Nanobody replacements against a Bacillota metallopeptidase family protein

The target, a metallopeptidase family protein from Bacillota (possibly one domain of it): MITLDEMEAMLNDIAEKLPKEIFKGLNGGIVLLPEFKENPIGRNNDLYILGEYHGGGILGRYITIYYGSFMRVYGHFNKESMREKLAHTLKHEFVHHLESMAGERDLEIEDAKFISDYLKRKDHN

The starting nanobody: QVQLVETGGGLVQPGGSLRLSCTASGFWRTGGPLTWYRQAPGKQRELVAVIHVGQYWENYTDSVRGRFTISRDNTKNMVYLQMNSLKPEDTAVYYCNVEAEQSWGQGTQVTVSS

Modelled complex:
Amino acid sequence: MITLDEMEAMLNDIAEKLPKEIFKGLNGGIVLLPEFKENPIGRNNDLYILGEYHGGGILGRYITIYYGSFMRVYGHFNKESMREKLAHTLKHEFVHHLESMAGERDLEIEDAKFISDYLKRKDHN
Amino acid sequence: QVQLVETGGGLVQPGGSLRLSCTASGFWRTGGPLTWYRQAPGKQRELVAVIHVGQYWENYTDSVRGRFTISRDNTKNMVYLQMNSLKPEDTAVYYCNVEAEQSWGQGTQVTVSS
């Protein structure tokens, strides 16, 4: 079972390998919290919220990752499998960021869709 | 779980200054945004200021921009709101929050009056 510090290092490594362009406008960066967060209307396969995107306004734009949720869902996974799940979750939240930026017209819709499609293709690799 | 205690409120004349303090336990090096909110009687709670320390980014609601400064003292686990050029419309109970969806403390009353 990986520690909070190990997941932070893993997140930093994943984030460094992402295209720098997708970080535009992400004023609060990526926040790793030790807690879990339950899905209030969750079913058997989504009882916990793993990550969230917080979209703009005065609070700024940032992504939250819940270490406690990951441990409850994937705590029995080996380190490499955990990393794959973490990367998938982070990229999913970046898709939300890109869609939010396009809606506020900071990016052309076509540009945002292009980057989003790029991230989805990389997930399959 | 984060626990919050706000201090530093009081009665001050228009044009005066106050510094609010927030003590929070459970701060993380990469924790969520550090915020101040306020609520005047009969009004909804409104965001006043936010800081994302790791990104060196801060923001303010328009009515306080240029007058208020949010900051954090990492060595003391303290969050501050420096309020200058206070106006009667700044009268409210002020609350800090260190995770946007956490429960609220009791707040600290700021009253700006002649």

The site is largely a patch of target loops and strands. The nanobody's framework Leu47 and its CDR2 residues Val50, His52, Gln55, Trp57 and Asn59 cover the target's loops Asn27–Gly29 and Ile58–Gly60. In CDR1, Pro33 rests on the target's strand residue Tyr62, and Arg29 forms a salt bridge with the target's helical Glu8. Numbering is sequential along each chain and follows no antibody scheme.

All structures and outcomes here are computed predictions that no measurement has verified. Each candidate is built on the current lead, initially the starting nanobody, and compared with it.

1. Q: What does W28I+R29K do in CDR1? A: It ranks worse. The binder's Trp28 has no lasting target contact, while its Arg29 pairs with the target's Glu8. Lysine keeps the charge but lacks arginine's broad hydrogen-bonding head, which may matter. The candidate cannot be placed reliably, so neither replacement can be singled out.

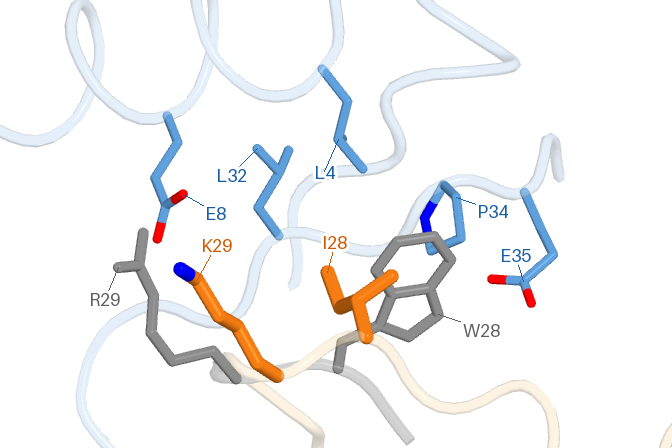
W28I+R29K laid onto the earlier pose near target Leu4, Glu8 and Pro34, with old side chains gray, new ones orange and target residues blue. The close-ups each come from a single predicted structure, whose polar contacts are dashed; only those that persist from model to model count as bonds in the text.

2. Q: How does V50I+E101D, in CDR2 and CDR3, fare? A: The pair is predicted to weaken binding. The binder's Val50 sits against the target's Leu59, and its Glu101 makes no consistent contact. Isoleucine's extra carbon might disturb a close fit, but the new pose is too uncertain to tell.

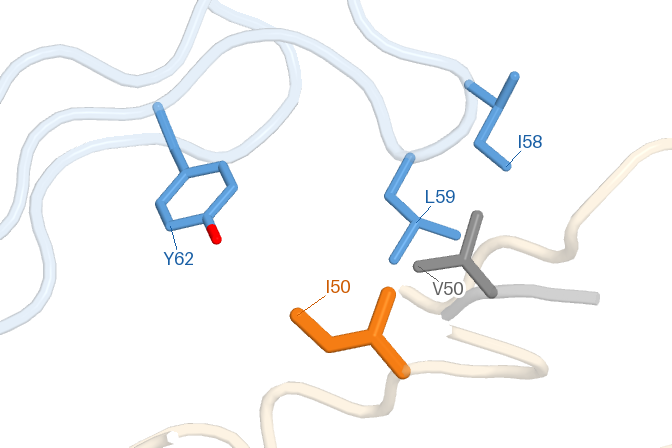
V50I with target Ile58, Leu59 and Tyr62.

3. Q: What about W28V+V50N, in CDR1 and CDR2? A: This candidate ranks worse and has no dependable pose. Asparagine puts a polar amide where the binder's valine meets the target's nonpolar Leu59, plausibly a poor match. Losing the binder's Trp28 could also alter the shape of CDR1.

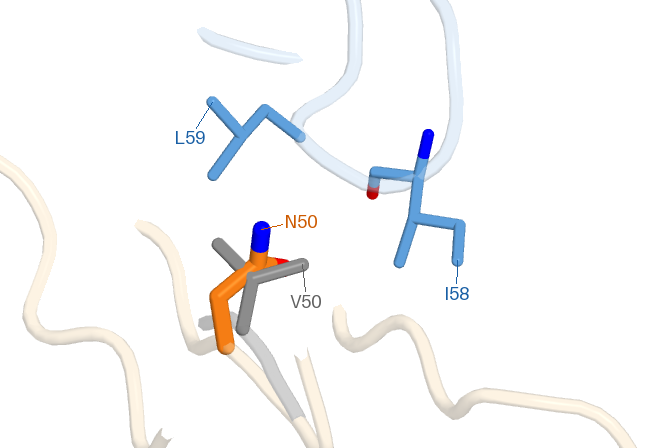
V50N laid onto the earlier pose, with target Ile58 and Leu59.

4. Q: What happens with W57Y in CDR2? A: Predicted binding weakens. The binder's Trp57 spans the target's Asn27, Leu59 and Gly60, linking two loops. Tyrosine is also aromatic, but its smaller ring probably covers that surface less well. Its own contacts remain unresolved.

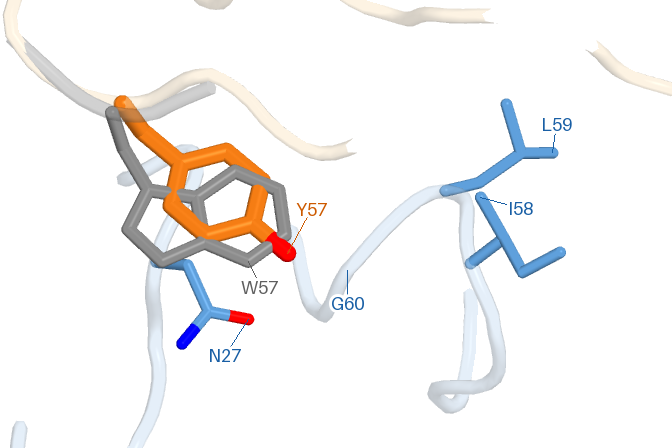
W57Y laid onto the earlier pose, with target Asn27, Ile58, Leu59 and Gly60.

5. Q: How does T30I+V50A, in CDR1 and CDR2, compare? A: It ranks below the current lead. The binder's Thr30 only grazes the target's Glu8, Val31 and Leu32, while alanine at binder position 50 offers the target's Leu59 less surface than valine. No clear pose emerges. Larger, polar and smaller substitutes for Val50 have all lost, though always alongside another replacement.

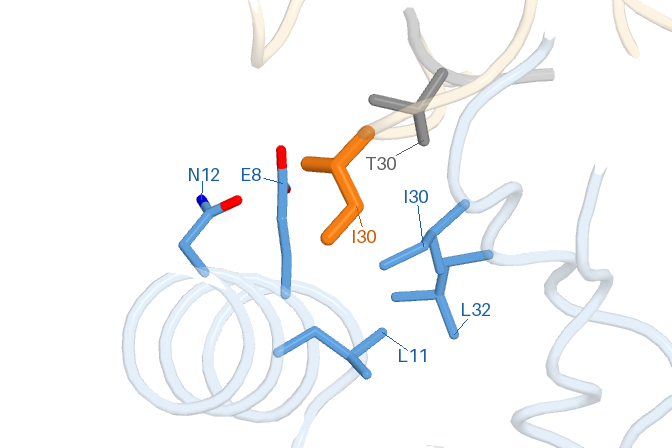
T30I with target Glu8, Leu11, Asn12, Ile30 and Leu32.

6. Q: What is the effect of G32F in CDR1? A: It is predicted to weaken binding. The binder's Gly32 just brushes the target's Val31 and Leu33. A ring might suit such nonpolar neighbours, but it also demands room and restricts the backbone, which could shift the loop. The uncertain pose leaves this a guess.

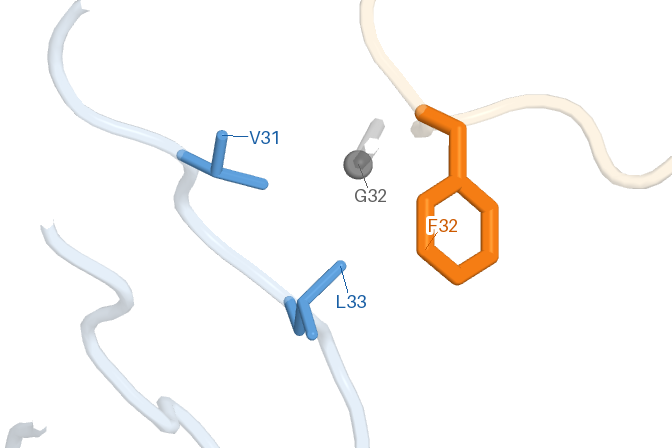
G32F with target Val31 and Leu33.

7. Q: Where does H52F+Q55L, both in CDR2, rank? A: It ranks worse, with no trustworthy placement. The binder's His52 touches the target's Gly28 and Tyr62 and hydrogen-bonds to the backbone of target Leu59. Its Gln55 lies along the target's Asn27–Gly29. Both new side chains lack polar groups, and either could be responsible.

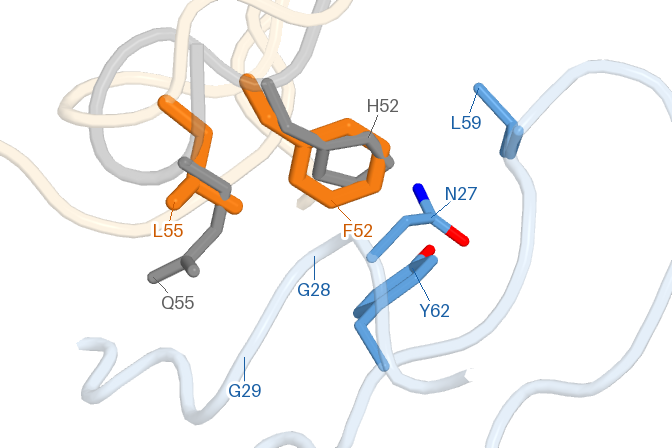
H52F+Q55L with target Asn27, Gly28, Gly29, Leu59 and Tyr62.

8. Q: What does G31S do in CDR1? A: Binding is predicted to weaken. The binder's Gly31 only skims the target's Val31 and Leu33, and the serine version cannot be positioned with confidence. Contacts explain little here, though glycine may allow a bend that serine resists.

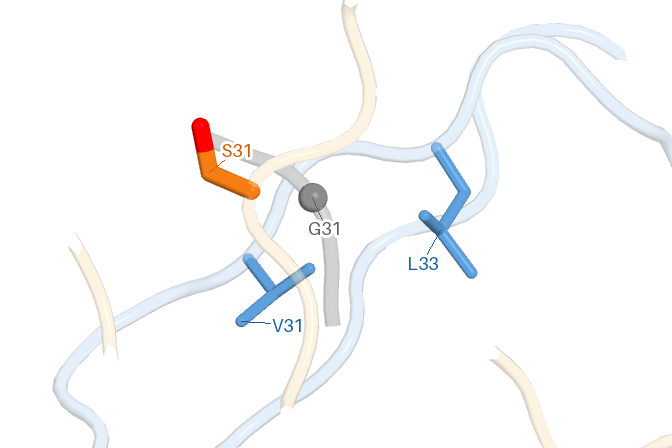
G31S laid onto the earlier pose, with target Val31 and Leu33.

9. Q: How does N59S+E99H, in CDR2 and CDR3, turn out? A: The pair ranks worse. The binder's Asn59 rests against the target's Ile58 and hydrogen-bonds to its backbone, which the shorter serine may not reach. The binder's Glu99 is only marginally in contact with target Leu33. An unresolved pose prevents separating the effects.

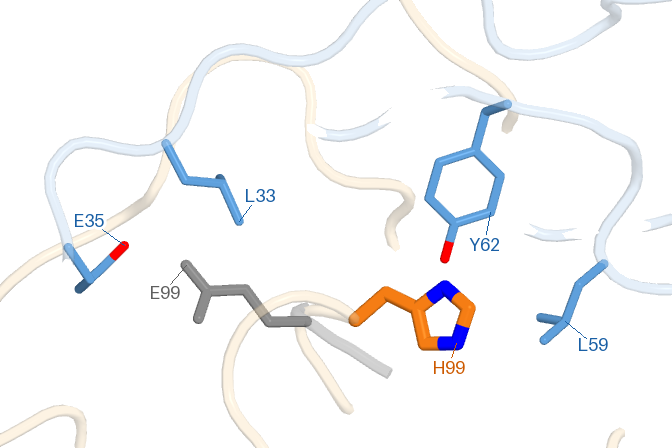
E99H laid onto the earlier pose, with target Leu33, Glu35, Leu59 and Tyr62.

10. Q: What comes of H52F+G54D, both in CDR2? A: It ranks better and becomes the current lead. The binder's Phe52 keeps the contacts with target Gly28 and Tyr62 but gives up the backbone hydrogen bond. Binder position 54 stays clear of the target before and after, and the binder's Gln55 loses touch with target Gly29. These contacts do not explain the gain. Since candidate 7 also carries Phe52, either Leu55 hurts there, Asp54 helps here, or both.

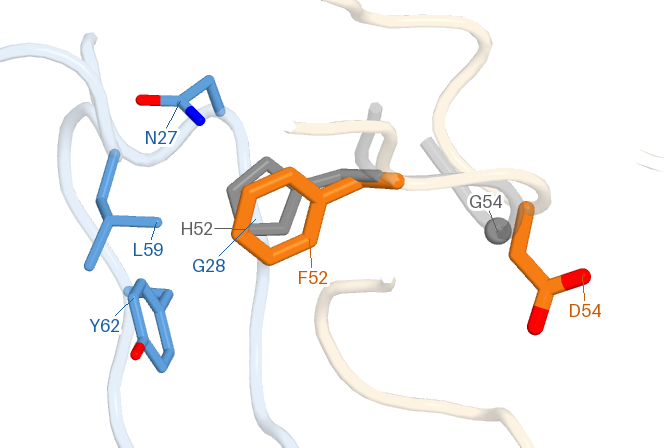
H52F+G54D with target Asn27, Gly28, Leu59 and Tyr62.

11. Q: How does F52L+W57D fare in CDR2? A: It ranks far worse and yields no credible pose. The binder loses both the ring against target Gly28 and Tyr62 and the ring across target Asn27, Leu59 and Gly60. Flat rings can lie close to glycine-rich backbone, and a branched leucine and a small, charged aspartate are probably poor stand-ins.

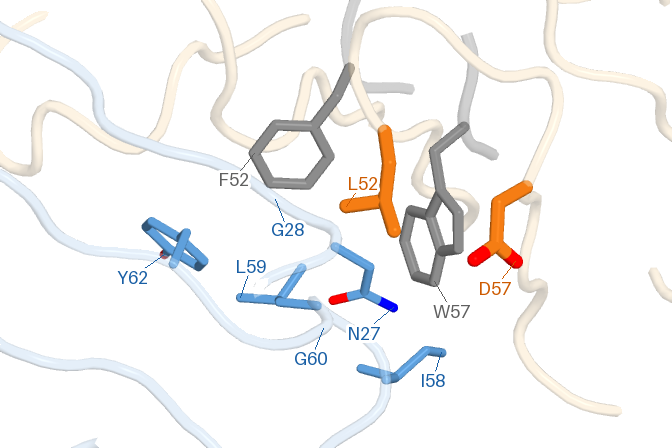
F52L+W57D with target Asn27, Gly28, Ile58, Leu59, Gly60 and Tyr62.

12. Q: What about G31S+F52S, in CDR1 and CDR2? A: Predicted binding weakens greatly, and the placement is unreliable. The binder's Gly31 lightly touches target Val31, and serine there has already lost on its own. Serine at binder position 52 probably adds to the cost by leaving target Gly28 and Tyr62 uncovered.

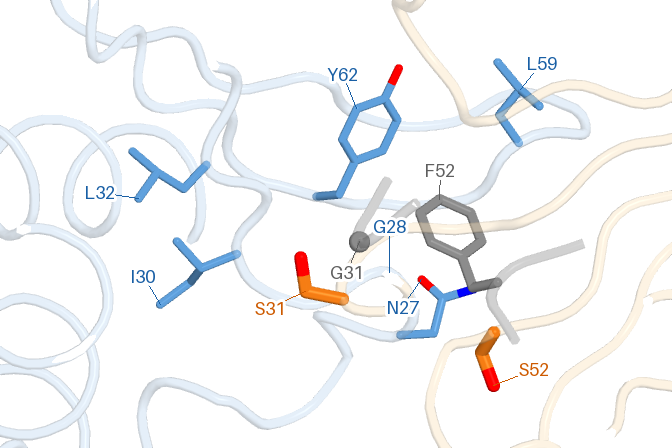
G31S+F52S with target Asn27, Gly28, Ile30, Leu32, Leu59 and Tyr62.

13. Q: What happens with A100N in CDR3? A: It is predicted to strengthen binding and joins Phe52 and Asp54 in the current lead. The binder's Ala100 hardly reaches the target's Leu33, whereas Asn100 hydrogen-bonds to the target's Glu35. A neutral amide can donate to an acidic neighbour, which probably accounts for the gain from this lone replacement.

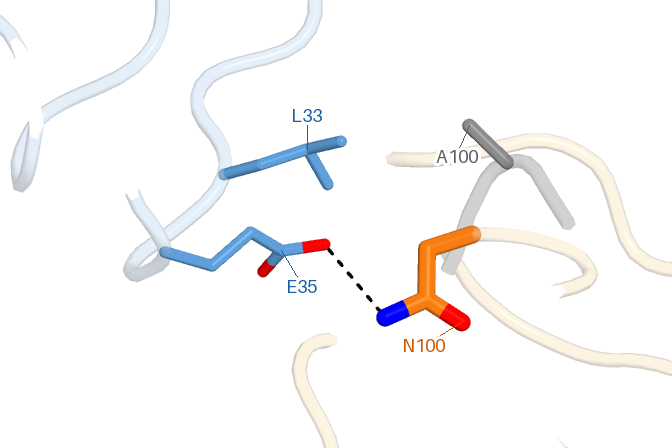
A100N with target Leu33 and Glu35.

14. Q: How does G32Y in CDR1 compare? A: It ranks worse. The binder's Gly32 only grazes target Val31, while Tyr32 lies against target Leu33 and Pro34. The binder's Pro33 trades target Tyr62 for Val31, and its Arg29 leaves target Pro34. The ring seems to gain contacts at the price of displacing its neighbours.

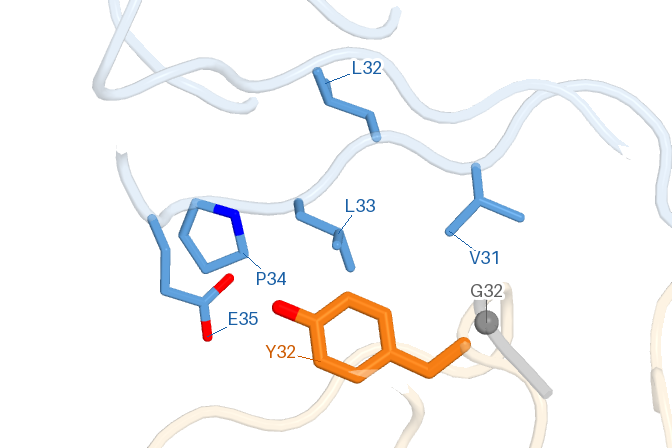
G32Y with target Val31, Leu32, Leu33, Pro34 and Glu35.

15. Q: Where does W57E+E99I, in CDR2 and CDR3, rank? A: It falls far below the current lead, without a convincing pose. The binder's Glu99 touches target Leu33 and sits near the like-charged target Glu35, so isoleucine could relieve repulsion. Any such benefit may be swamped by exchanging the binder's Trp57, which covers target Leu59 and Gly60, for an acid.

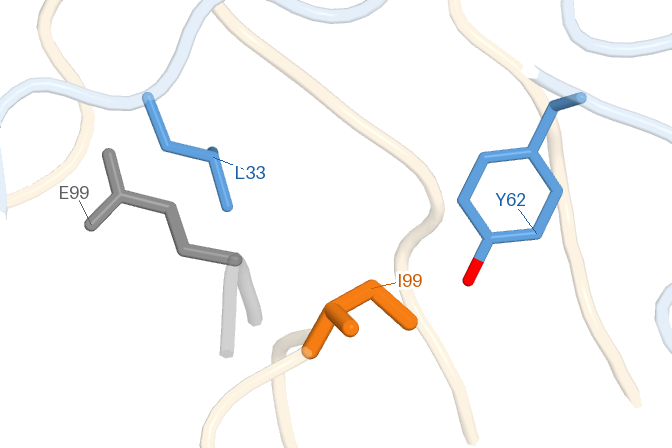
E99I laid onto the earlier pose, with target Leu33 and Tyr62.

16. Q: What does F27D+R29L do in CDR1? A: It is predicted to weaken binding sharply. In the current lead, the binder's Phe27 rests on target Pro34, while its Arg29 touches target Leu4 and Pro34 and forms salt bridges with Asp5 and Glu8. The new pose is unclear, but removing a positive charge and adding a negative one probably suits this acidic helix badly.

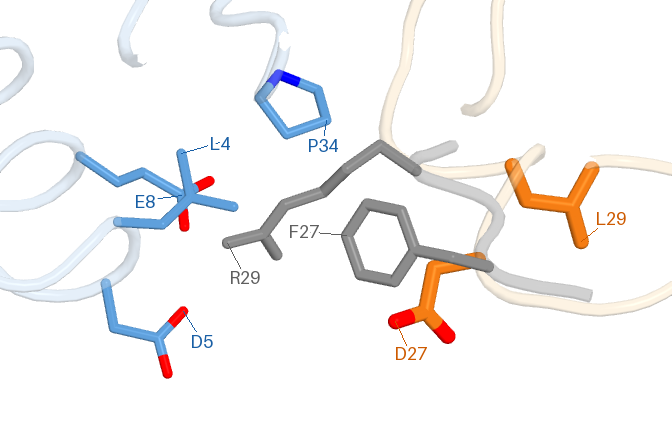
F27D+R29L laid onto the earlier pose, with target Leu4, Asp5, Glu8 and Pro34.

17. Q: How does G32Y+E101Y, in CDR1 and CDR3, turn out? A: It ranks about level, so the current lead stays. The binder's Tyr32 again meets target Leu33 and Pro34, with the same shifts in Arg29 and Pro33. Unlike the glutamate it replaces, the binder's Tyr101 reaches target Glu35, but Asn100 loses its hydrogen bond there. The binder's Phe27 and Glu99 pick up target Leu4 and Leu59, respectively. Set beside candidate 14, Tyr101 appears to offset the cost of Tyr32.

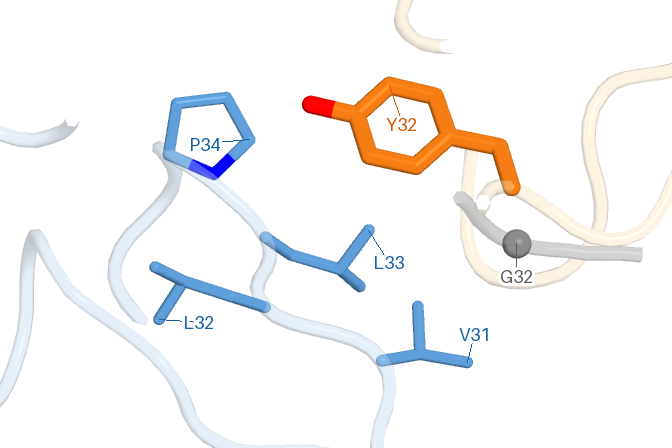
G32Y with target Val31, Leu32, Leu33 and Pro34.

18. Q: What comes of G32Y+E99I, in CDR1 and CDR3? A: The pair ranks better, and both replacements enter the current lead. The binder's Tyr32 takes over target Pro34 from Phe27 and Arg29, and its Pro33 moves from target Tyr62 to Val31. The binder's Ile99 now lies against Tyr62, where Glu99 had touched target Leu33 and approached the acidic Glu35. The binder's Asn100 gains hydrogen bonds to target His54 and Tyr62. Tyr32 alone loses, so Ile99 makes the difference in this setting, perhaps by easing repulsion and covering the ring that Pro33 vacates.

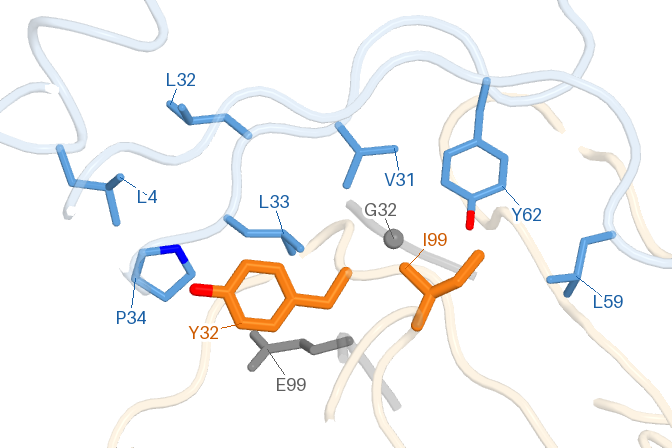
G32Y+E99I with target Leu4, Val31, Leu32, Leu33, Pro34, Leu59 and Tyr62.

19. Q: What is the effect of W57E+Q102E, in CDR2 and CDR3? A: It ranks far worse. The binder's Glu57 hydrogen-bonds to target Asn27 but gives up tryptophan's cover of Leu59 and Gly60, while binder position 102 has no regular contact in either form. The binder's Pro33, Phe52 and Gln55 lose target Val31, Tyr62 and Gly28, respectively. Its Phe27 and Arg29 gain contacts on the target helix, including a salt bridge from Arg29 to Asp5, but these apparently cannot make up for the lost packing.

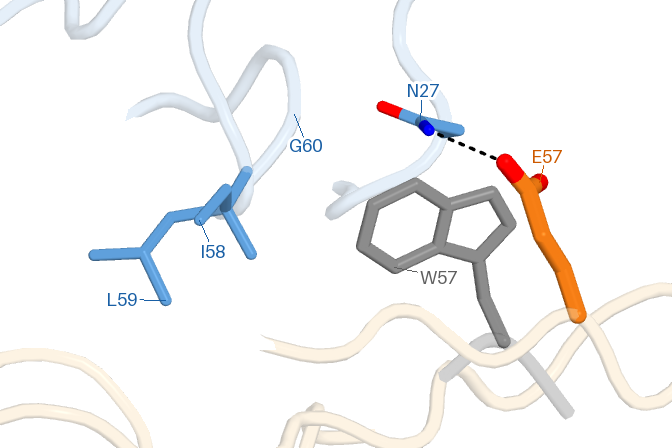
W57E with target Asn27, Ile58, Leu59 and Gly60.

The best design overall is candidate 18, which carries G32Y+H52F+G54D+E99I+A100N. It ranks far better than the start, and its predicted interface is moderately confident.

Its sequence: QVQLVETGGGLVQPGGSLRLSCTASGFWRTGYPLTWYRQAPGKQRELVAVIFVDQYWENYTDSVRGRFTISRDNTKNMVYLQMNSLKPEDTAVYYCNVINEQSWGQGTQVTVSS

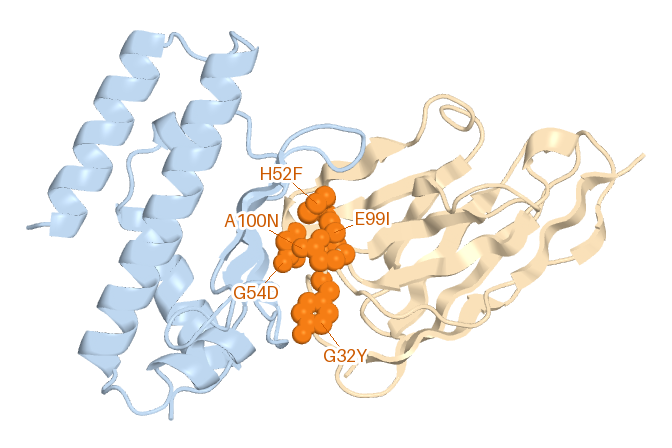
The whole final complex, with the target pale blue, the binder pale orange and the side chains that differ from the start as orange spheres.

What does this target want from a binder? The predictions favor broad, mostly nonpolar cover of its two glycine-containing loops. The binder's Trp57 spans target Asn27, Leu59 and Gly60, and its Phe52 lies on target Gly28 and Tyr62. The binder's Leu47 and Val50 meet target Leu59, while its Gln55 follows target Asn27 and Gly28 and its Asn59 bonds to the backbone of target Ile58.

In CDR1, the predictions favor Arg29 facing the target's acidic helix and a glycine at position 31. The binder's Tyr32, against target Pro34, comes out ahead only when paired with the nonpolar Ile99 against target Tyr62. Binder position 100 suits a neutral hydrogen-bonding side chain: in the final model, Asn100 bonds to target His54, Tyr62, Thr64 and Tyr66.

The predictions argue against shrinking or charging the binder's Trp57, losing the ring at its position 52, or adding a ring at its position 32 alone. Replacing the binder's Arg29 or Val50 also looks risky, although each is tested only in pairs. Acids near the target's Glu35 deserve caution, and the binder's Glu101 remains close to that like charge.